User: The target is an AraC family ligand binding domain-containing protein from the Brucella/Ochrobactrum group.

Target sequence: MTDNARSINGPRDVMRLKRDDATGLEAVAARFHSHAYDMHFHDEWLVGVTHAGVQDFFCRGKRRQSTPGRVILIEPGERHDGQAIEADGFTYNMLYMPQSLIRDAMGGNDAHIGFRETLADDGQLFHAVARACEAIFLEAPRLMIEDCRDQVTNHLARHLARHLGRT

Starting binder: MLTREERIEEGKKVLEKLKNNPKFKELIEKLKKNIDFSAIVELARLILEYAPSPSIFELEIGGQKLTFVVKNKSVVEATIEEL

Modelled complex:
Amino acid sequence: MTDNARSINGPRDVMRLKRDDATGLEAVAARFHSHAYDMHFHDEWLVGVTHAGVQDFFCRGKRRQSTPGRVILIEPGERHDGQAIEADGFTYNMLYMPQSLIRDAMGGNDAHIGFRETLADDGQLFHAVARACEAIFLEAPRLMIEDCRDQVTNHLARHLARHLGRT
Amino acid sequence: MLTREERIEEGKKVLEKLKNNPKFKELIEKLKKNIDFSAIVELARLILEYAPSPSIFELEIGGQKLTFVVKNKSVVEATIEEL
């Protein structure tokens, strides 16, 4: 099925989505070849990791490209798009994180907090996000998913900054 | 436990309830113009708010067929096919 469909009709776009109710994390795994994200925004913190191909996106007035191993960082309310540049498309995970989760990790005060950058080369954060998504999709034990959440927030902290100052 | 046909029937019942939902209408109109993956994610989220587990949702929009397979309160597979 898949081999014949790919050779005849080209690569197929596919998506998975699962929310973990206990942590509030929502994981997406997707492969895109012919479709894109139009300019939009959302209320969650978004951390995306590119596994294959190139994901082109516009954010903060610049177009950027996430290649395999890179991390996309989008804060709540921040407008952005996304698209494939290459005919082979791109494969990625996205982790949507509720604002309350980041606020709690920052000791209850998330005033003026945002990402320093929208694209990072951070292997530890990359792997933490990928592990969290995998754990959610596999329905891992609750404590294991909670540990994944904590590893993500721990490695995400170095990319956060307060608008009025630091720490 | 449920057959594929029974899961599709569950999806149809939910789609009938959703047809008057303002967000659903907005997403469908957007998708008719252009298959936009942010709209697919939003549609998946909306489906999960109402969907029993398991269920299958089939929609024909803009010359394409969208299929959302729901299991364990998640979209385990969403695909887009040309008609």

Model: All structures and outcomes here are computed, and none is confirmed by experiment.

User: In the first round, estimate how binding responds to alanine in place of binder Ile40 and aspartate in place of Glu81.

Model: It likely weakens, so the starting design stays. Ile40, in the third helix, rests against target Met15, which the smaller alanine hardly reaches. Asp81, in the third strand, gains a salt bridge to target Arg12, apparently too little compensation.

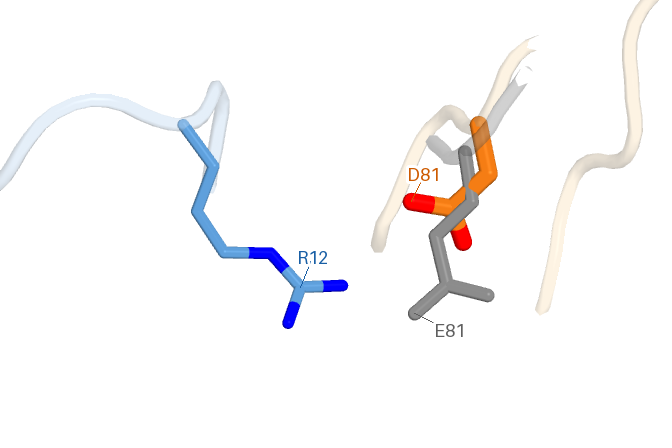
Aspartate in place of Glu81 near target Arg12, with the old side chain gray, the new one orange and target residues blue. Dashes in these pictures mark polar contacts in a single prediction; some don't hold up in repeat predictions, and the text doesn't count them.

User: Would tryptophan in place of Val41 and aspartate in place of Arg45 improve on the starting design?

Model: No, a large setback is predicted. Both sit in the third helix. Asp45 gives up arginine's salt bridges to target Glu26 and Glu44. Bulky Trp41 meets target Leu17 and Glu26, where valine only grazed the surface, and the binder docks differently. Charge, size or both could be responsible.

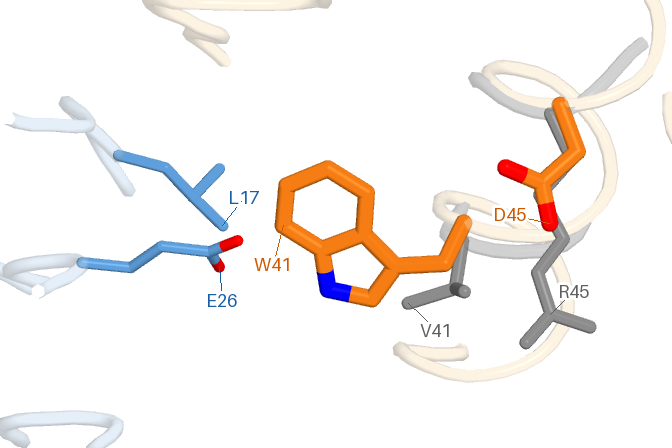
Tryptophan at 41 and aspartate at 45 near target Leu17 and Glu26, with the old binder overlaid on the new pose.

User: Assume leucine in place of Phe37 and valine in place of Thr79. Does binding drop?

Model: No, it is predicted to rise, and both carry forward. Leu37, in the third helix, keeps target Phe32 and trades Met15, Tyr37 and a backbone bond to Ala36 for the Phe90 and Tyr92 rings. Val79, in the third strand, lies against target Arg12 and Val14, which threonine only brushed. Either nonpolar fit may help.

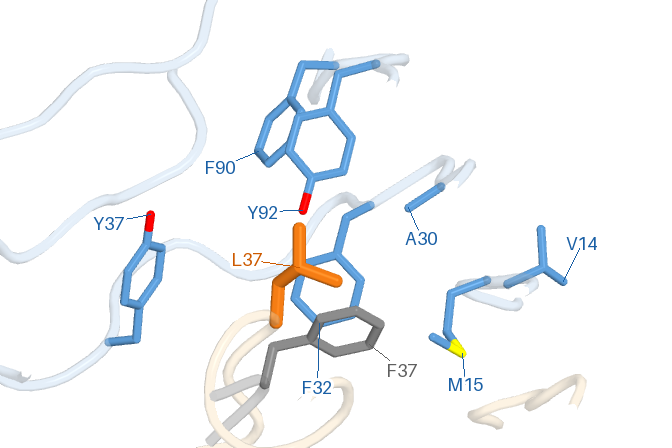
Leucine in place of Phe37 among target residues including Phe32, Phe90 and Tyr92.

User: Evaluate threonine in place of Ser38 and leucine in place of Glu77.

Model: The pair probably underperforms the best design so far. Thr38 keeps the hydrogen bond to target His40 but loses contact with target Tyr37. Leu77, on the third strand, touches target Val14 but cannot form glutamate's salt bridge to Arg16, a plausible cost.

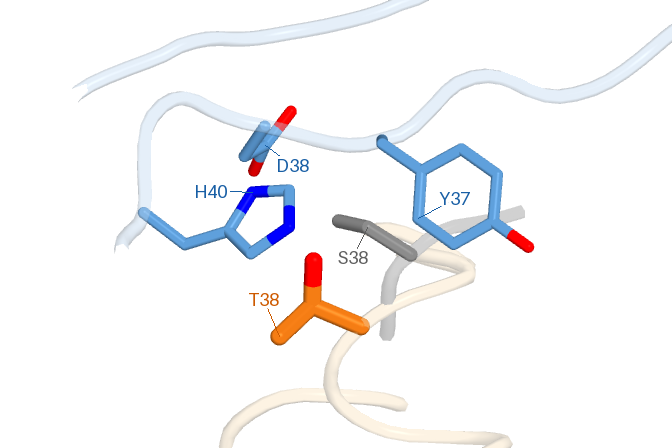
Threonine in place of Ser38 near target Tyr37, Asp38 and His40.

User: Is the binder improved by tyrosine in place of Leu48 and tryptophan in place of Ile80?

Model: It appears not; predicted binding worsens sharply. Tyr48, in the third helix, loses most of leucine's contact with target Arg19. Trp80 still touches target Asp13 but drops the backbone hydrogen bond to it. The pose shifts, suggesting that one or both rings fit poorly.

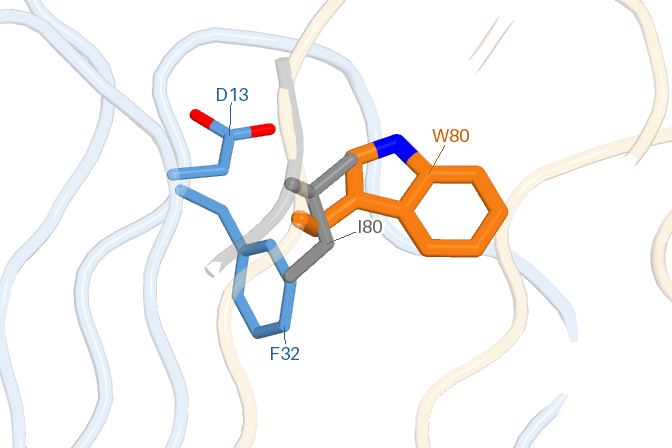
Tryptophan in place of Ile80 near target Asp13 and Phe32.

User: Estimate the effect of leucine in place of Val41 and isoleucine in place of Val76.

Model: Binding likely improves, and both are kept. Leu41 retains target Tyr96 and exchanges Val28 for Met15, while Ile76 preserves valine's backbone pairing and contact with target Leu17. The pose shifts, moving binder Leu37 from target Phe90 and Tyr92 toward His35 and Ala36. Leucine's longer reach may help, though neither replacement is isolated.

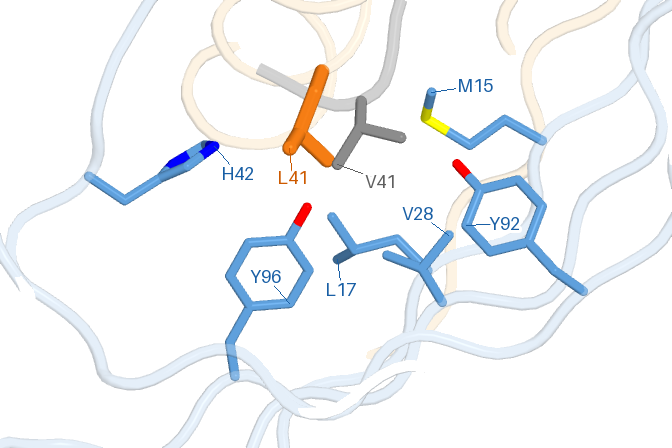
Leucine in place of Val41 among target residues including Met15, Val28 and Tyr96.

User: Would glutamate in place of Ser38 and methionine in place of Ala44 be an improvement?

Model: No, the predicted change is lateral, and neither is kept. Glu38 adds a hydrogen bond to target His40, and Met44 reaches from the third helix to target Met15 and Arg16. Binder Arg45 loses its salt bridge to target Glu44, perhaps cancelling those gains.

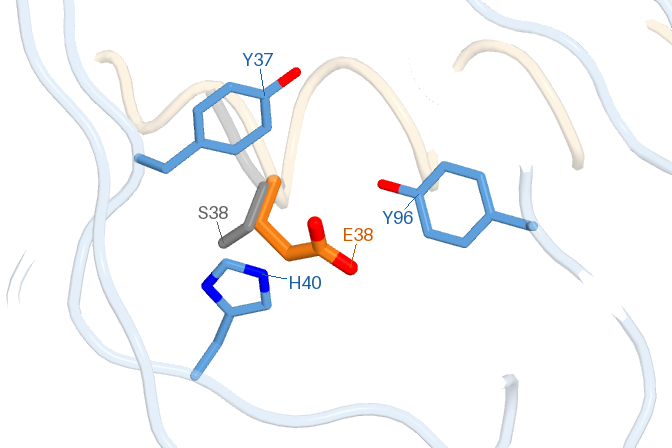
Glutamate in place of Ser38 near target Tyr37, His40 and Tyr96.

User: Assume glutamate in place of Lys71, tyrosine in place of Val75 and valine in place of Ile76. Does binding fall?

Model: No, it is expected to rise, and all three carry forward. Glu71, in the second strand, makes no lasting contact but removes a positive charge near target Arg16. Tyr75 extends valine's contact with target Lys18 to Arg16 and Phe137, while Val76 still pairs with Leu17. Reduced repulsion and the broad ring are both plausible contributors.

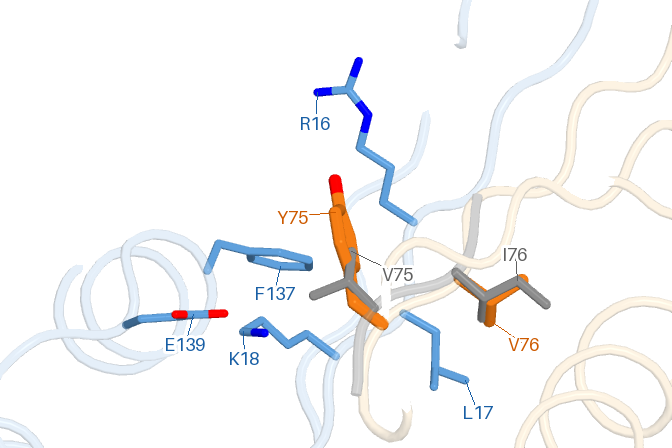
Tyrosine at 75 and valine at 76 near target Arg16, Leu17, Lys18 and Phe137.

User: Evaluate asparagine in place of Leu37, isoleucine in place of Val76 and valine in place of Ile80.

Model: This probably underperforms the best design so far. Asn37 adds hydrogen bonds to target Asp13 and the His35 backbone, but puts a polar amide against target Phe32 and Tyr37, where leucine may be better suited. Ile76 keeps its contacts, while the shorter Val80 loses target His35.

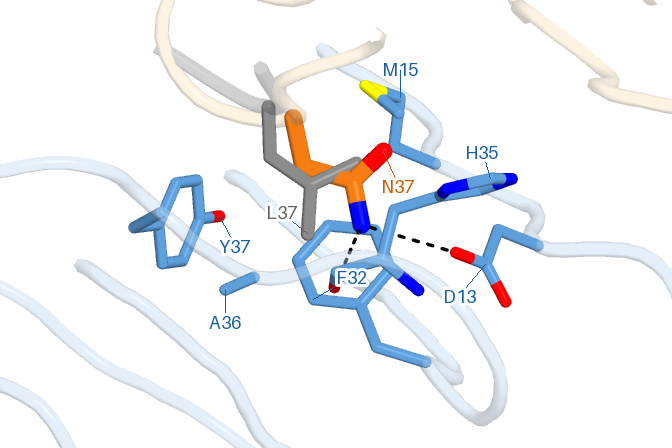
Asparagine in place of Leu37 near target Asp13, Phe32, His35 and Tyr37.

User: Is the binder improved by arginine in place of Leu37 and leucine in place of Glu82?

Model: It appears not; predicted binding falls steeply. Arg37 reaches target Phe90 but loses His35 and the backbone bond to Ala36, and its charge probably suits these aromatic surroundings poorly. Leu82, ending the third strand, touches target Pro11 where glutamate had no steady partner.

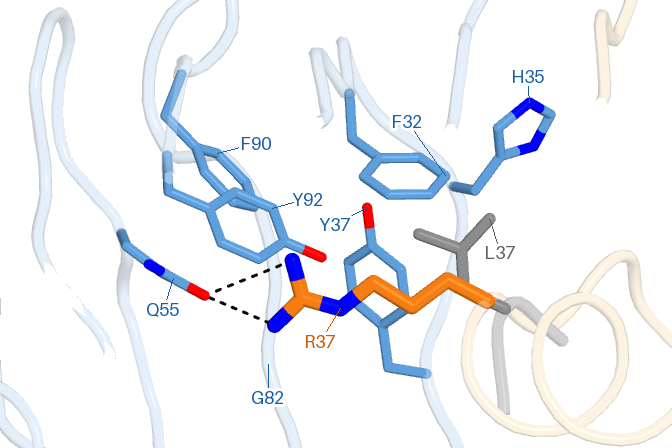
Arginine in place of Leu37 among target residues including Phe32, Tyr37 and Phe90.

User: Estimate the effect of alanine in place of Asp36 and threonine in place of Gln64.

Model: Binding likely holds level, and neither is kept. In the loop before the third helix, Ala36 sheds both a hydrogen bond and a like-charge encounter with target Asp38, which may balance out. Thr64, in the second strand, loses glutamine's hydrogen bond to target His35, but binder Glu82 supplies one.

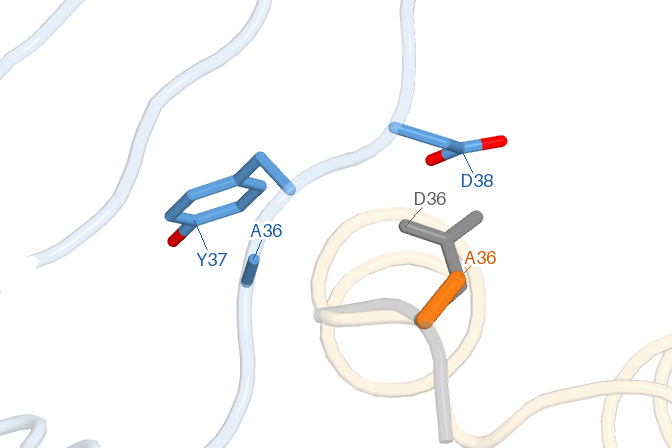
Alanine in place of Asp36 near target Ala36, Tyr37 and Asp38.

User: Would methionine in place of Arg7 and asparagine in place of Leu37 beat the best design so far?

Model: No, the predictions show a major setback. Position 7, in the first helix, has no steady target contact either way. Asn37 keeps leucine's neighbours and bonds to the target His35 backbone. Burying a polar group again looks costly, though the contacts don't explain so large a drop.

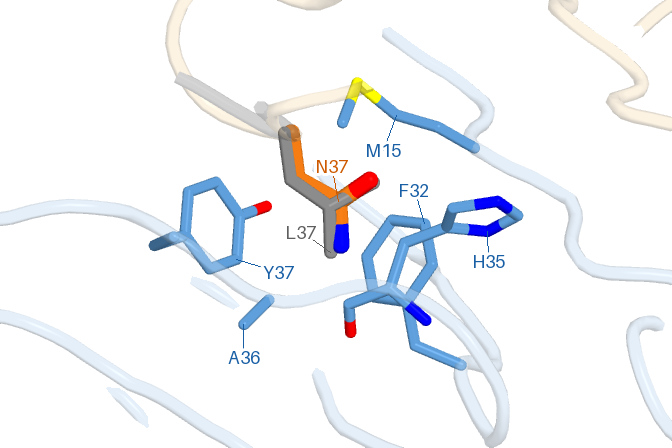
Asparagine in place of Leu37 near target Phe32, His35, Ala36 and Tyr37.

User: Assume tyrosine in place of Leu37 and leucine in place of Glu81. Does binding drop?

Model: Yes, it is predicted to. The tyrosine adds a hydrogen bond to target Asp13, but binder Ile35 and Gln64 lose target His35, perhaps displaced by the larger side chain. Leu81 also gives up most of glutamate's contact with target Arg12.

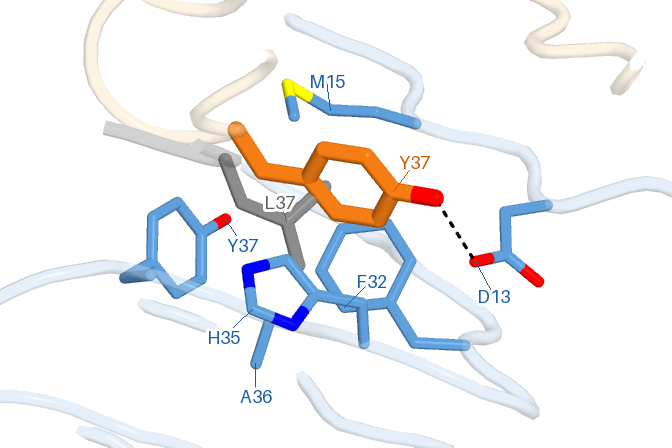
Tyrosine in place of Leu37 near target Asp13, Phe32 and His35.

User: Evaluate alanine in place of Arg4 and aspartate in place of Glu82.

Model: The pair probably matches the best design so far, which stays. Neither position, in the first helix or at the third strand's end, holds onto the target before or after.

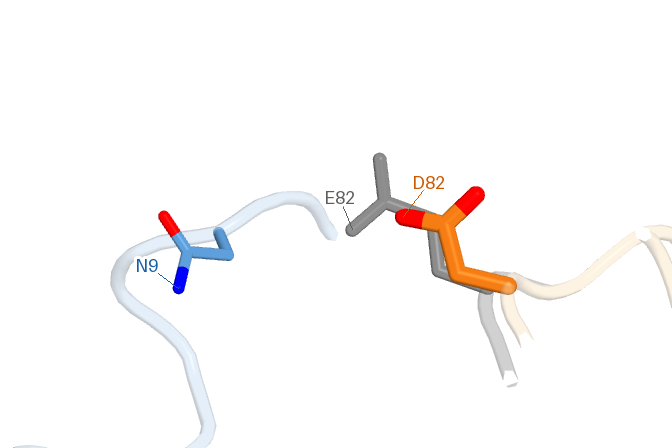
Aspartate in place of Glu82 near target Asn9.

User: Is the binder improved by proline in place of Arg45 and phenylalanine in place of Tyr75?

Model: It appears not; modelled binding worsens. Phe75 keeps tyrosine's contacts with target Arg16, Lys18 and Phe137. Pro45 is the likelier cause, since it removes the salt bridges to target Glu26 and Glu44 and may distort the helix.

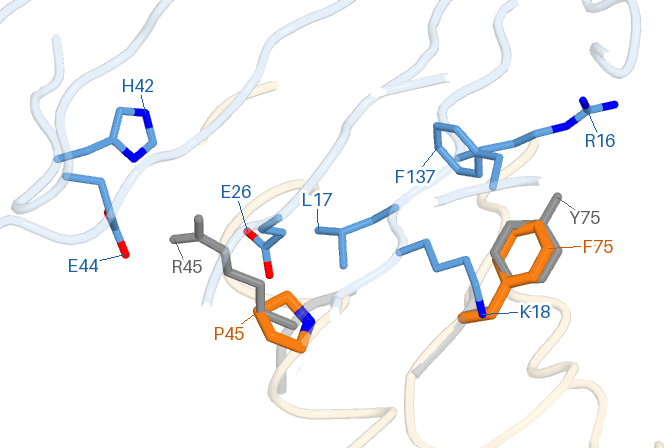
Proline at 45 and phenylalanine at 75 with target residues including Glu26, Glu44 and Phe137.

User: Estimate the effect of phenylalanine in place of Leu37 and valine in place of Ile80.

Model: Binding likely suffers. Phe37 spreads onto target Asp13 and Met15, so it touches more than leucine without necessarily fitting better. Val80 keeps its backbone bond to target Asp13 but loses contact with His35, as does binder Gln64.

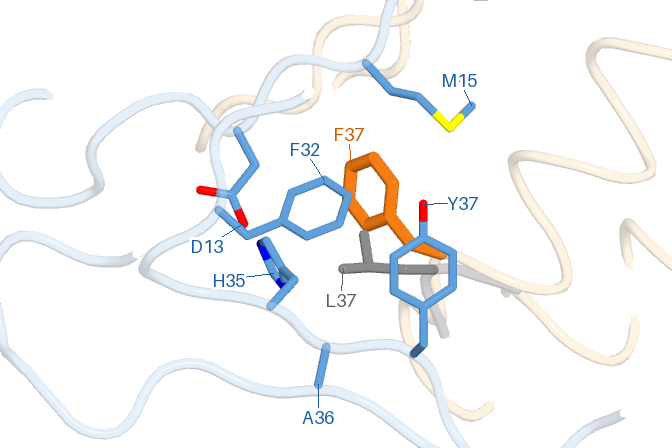
Phenylalanine in place of Leu37 near target Asp13, Met15, Phe32 and His35.

User: Would aspartate in place of Glu71 and glutamine in place of Glu82 be an improvement?

Model: No, it is predicted to be a sideways move, and neither is kept. Both positions remain without steady partners, and Asp71, like glutamate, avoids a positive charge near target Arg16.

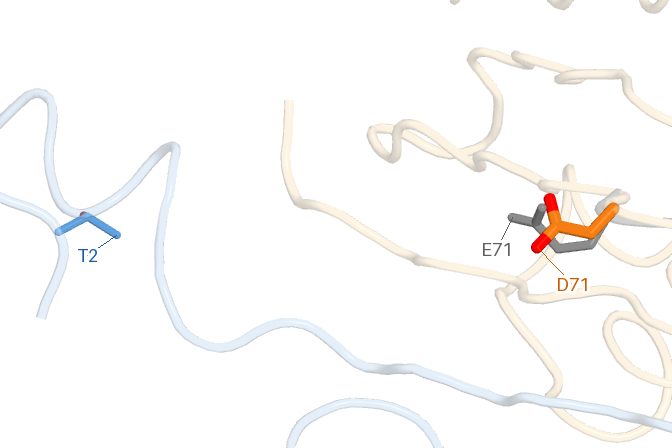
Aspartate in place of Glu71 near target Thr2.

User: Assume methionine in place of Ala44, isoleucine in place of Val76 and valine in place of Ile80. Does binding drop?

Model: No, it is predicted to stay level, so none is kept. Met44 adds contact with target Met15 and Arg16, while Ile76 and Val80 preserve the backbone pairing. Unless methionine masks a cost, this points to position 37 as the cause of the earlier losses involving Val80.

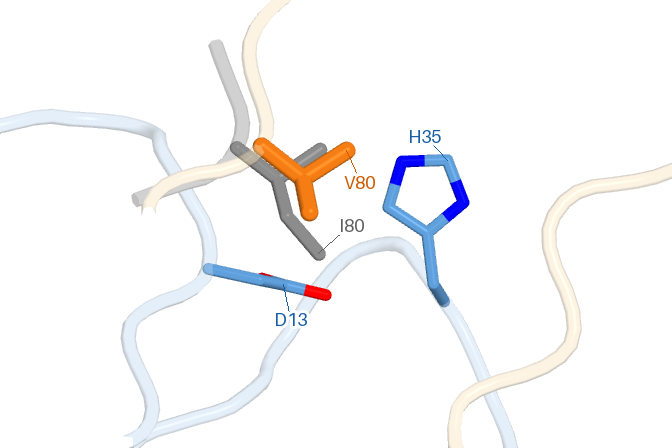
Valine in place of Ile80 near target Asp13 and His35.

User: Which design is best overall, and what does this target want?

Model: The best comes from round eight, with a confidently modelled interface and predicted binding far better than at the start. It carries Leu37, Leu41, Glu71, Tyr75 and Val79.

Final binder: MLTREERIEEGKKVLEKLKNNPKFKELIEKLKKNIDLSAILELARLILEYAPSPSIFELEIGGQKLTFVVENKSYVEAVIEEL

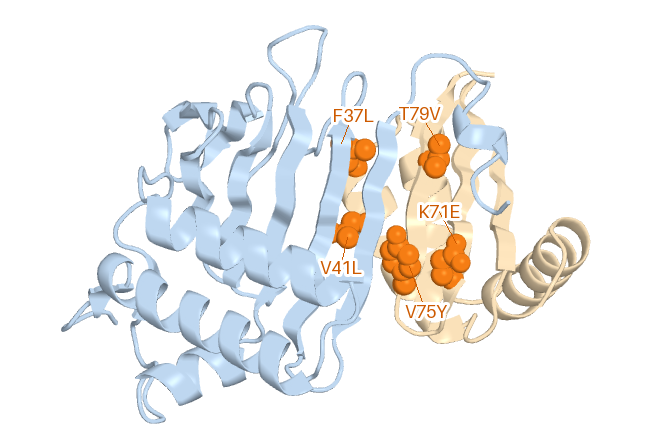
The final complex, with the target pale blue, the binder pale orange and side chains that differ from the start as orange spheres.

The predictions favor a binder strand whose backbone pairs with target Asp13, Met15 and Leu17. Along it, they favor an aromatic ring at 75 against target Arg16, Lys18 and Phe137, glutamate at 77 for Arg16, and branched nonpolar residues at 76, 79 and 80.

On the binder's helix, they favor leucine at 37 against target Phe32, His35 and Tyr37, leucine at 41 against Met15, Leu17 and Tyr96, and arginine at 45 for Glu26 and Glu44. Conservative replacements at 76 and 82 seem tolerated.

Since replacements come in groups, individual preferences remain inferences. The predictions argue against polar, charged or aromatic residues at 37, tryptophan at 41 or 80, losing Arg45, and a positive charge at 71 near target Arg16.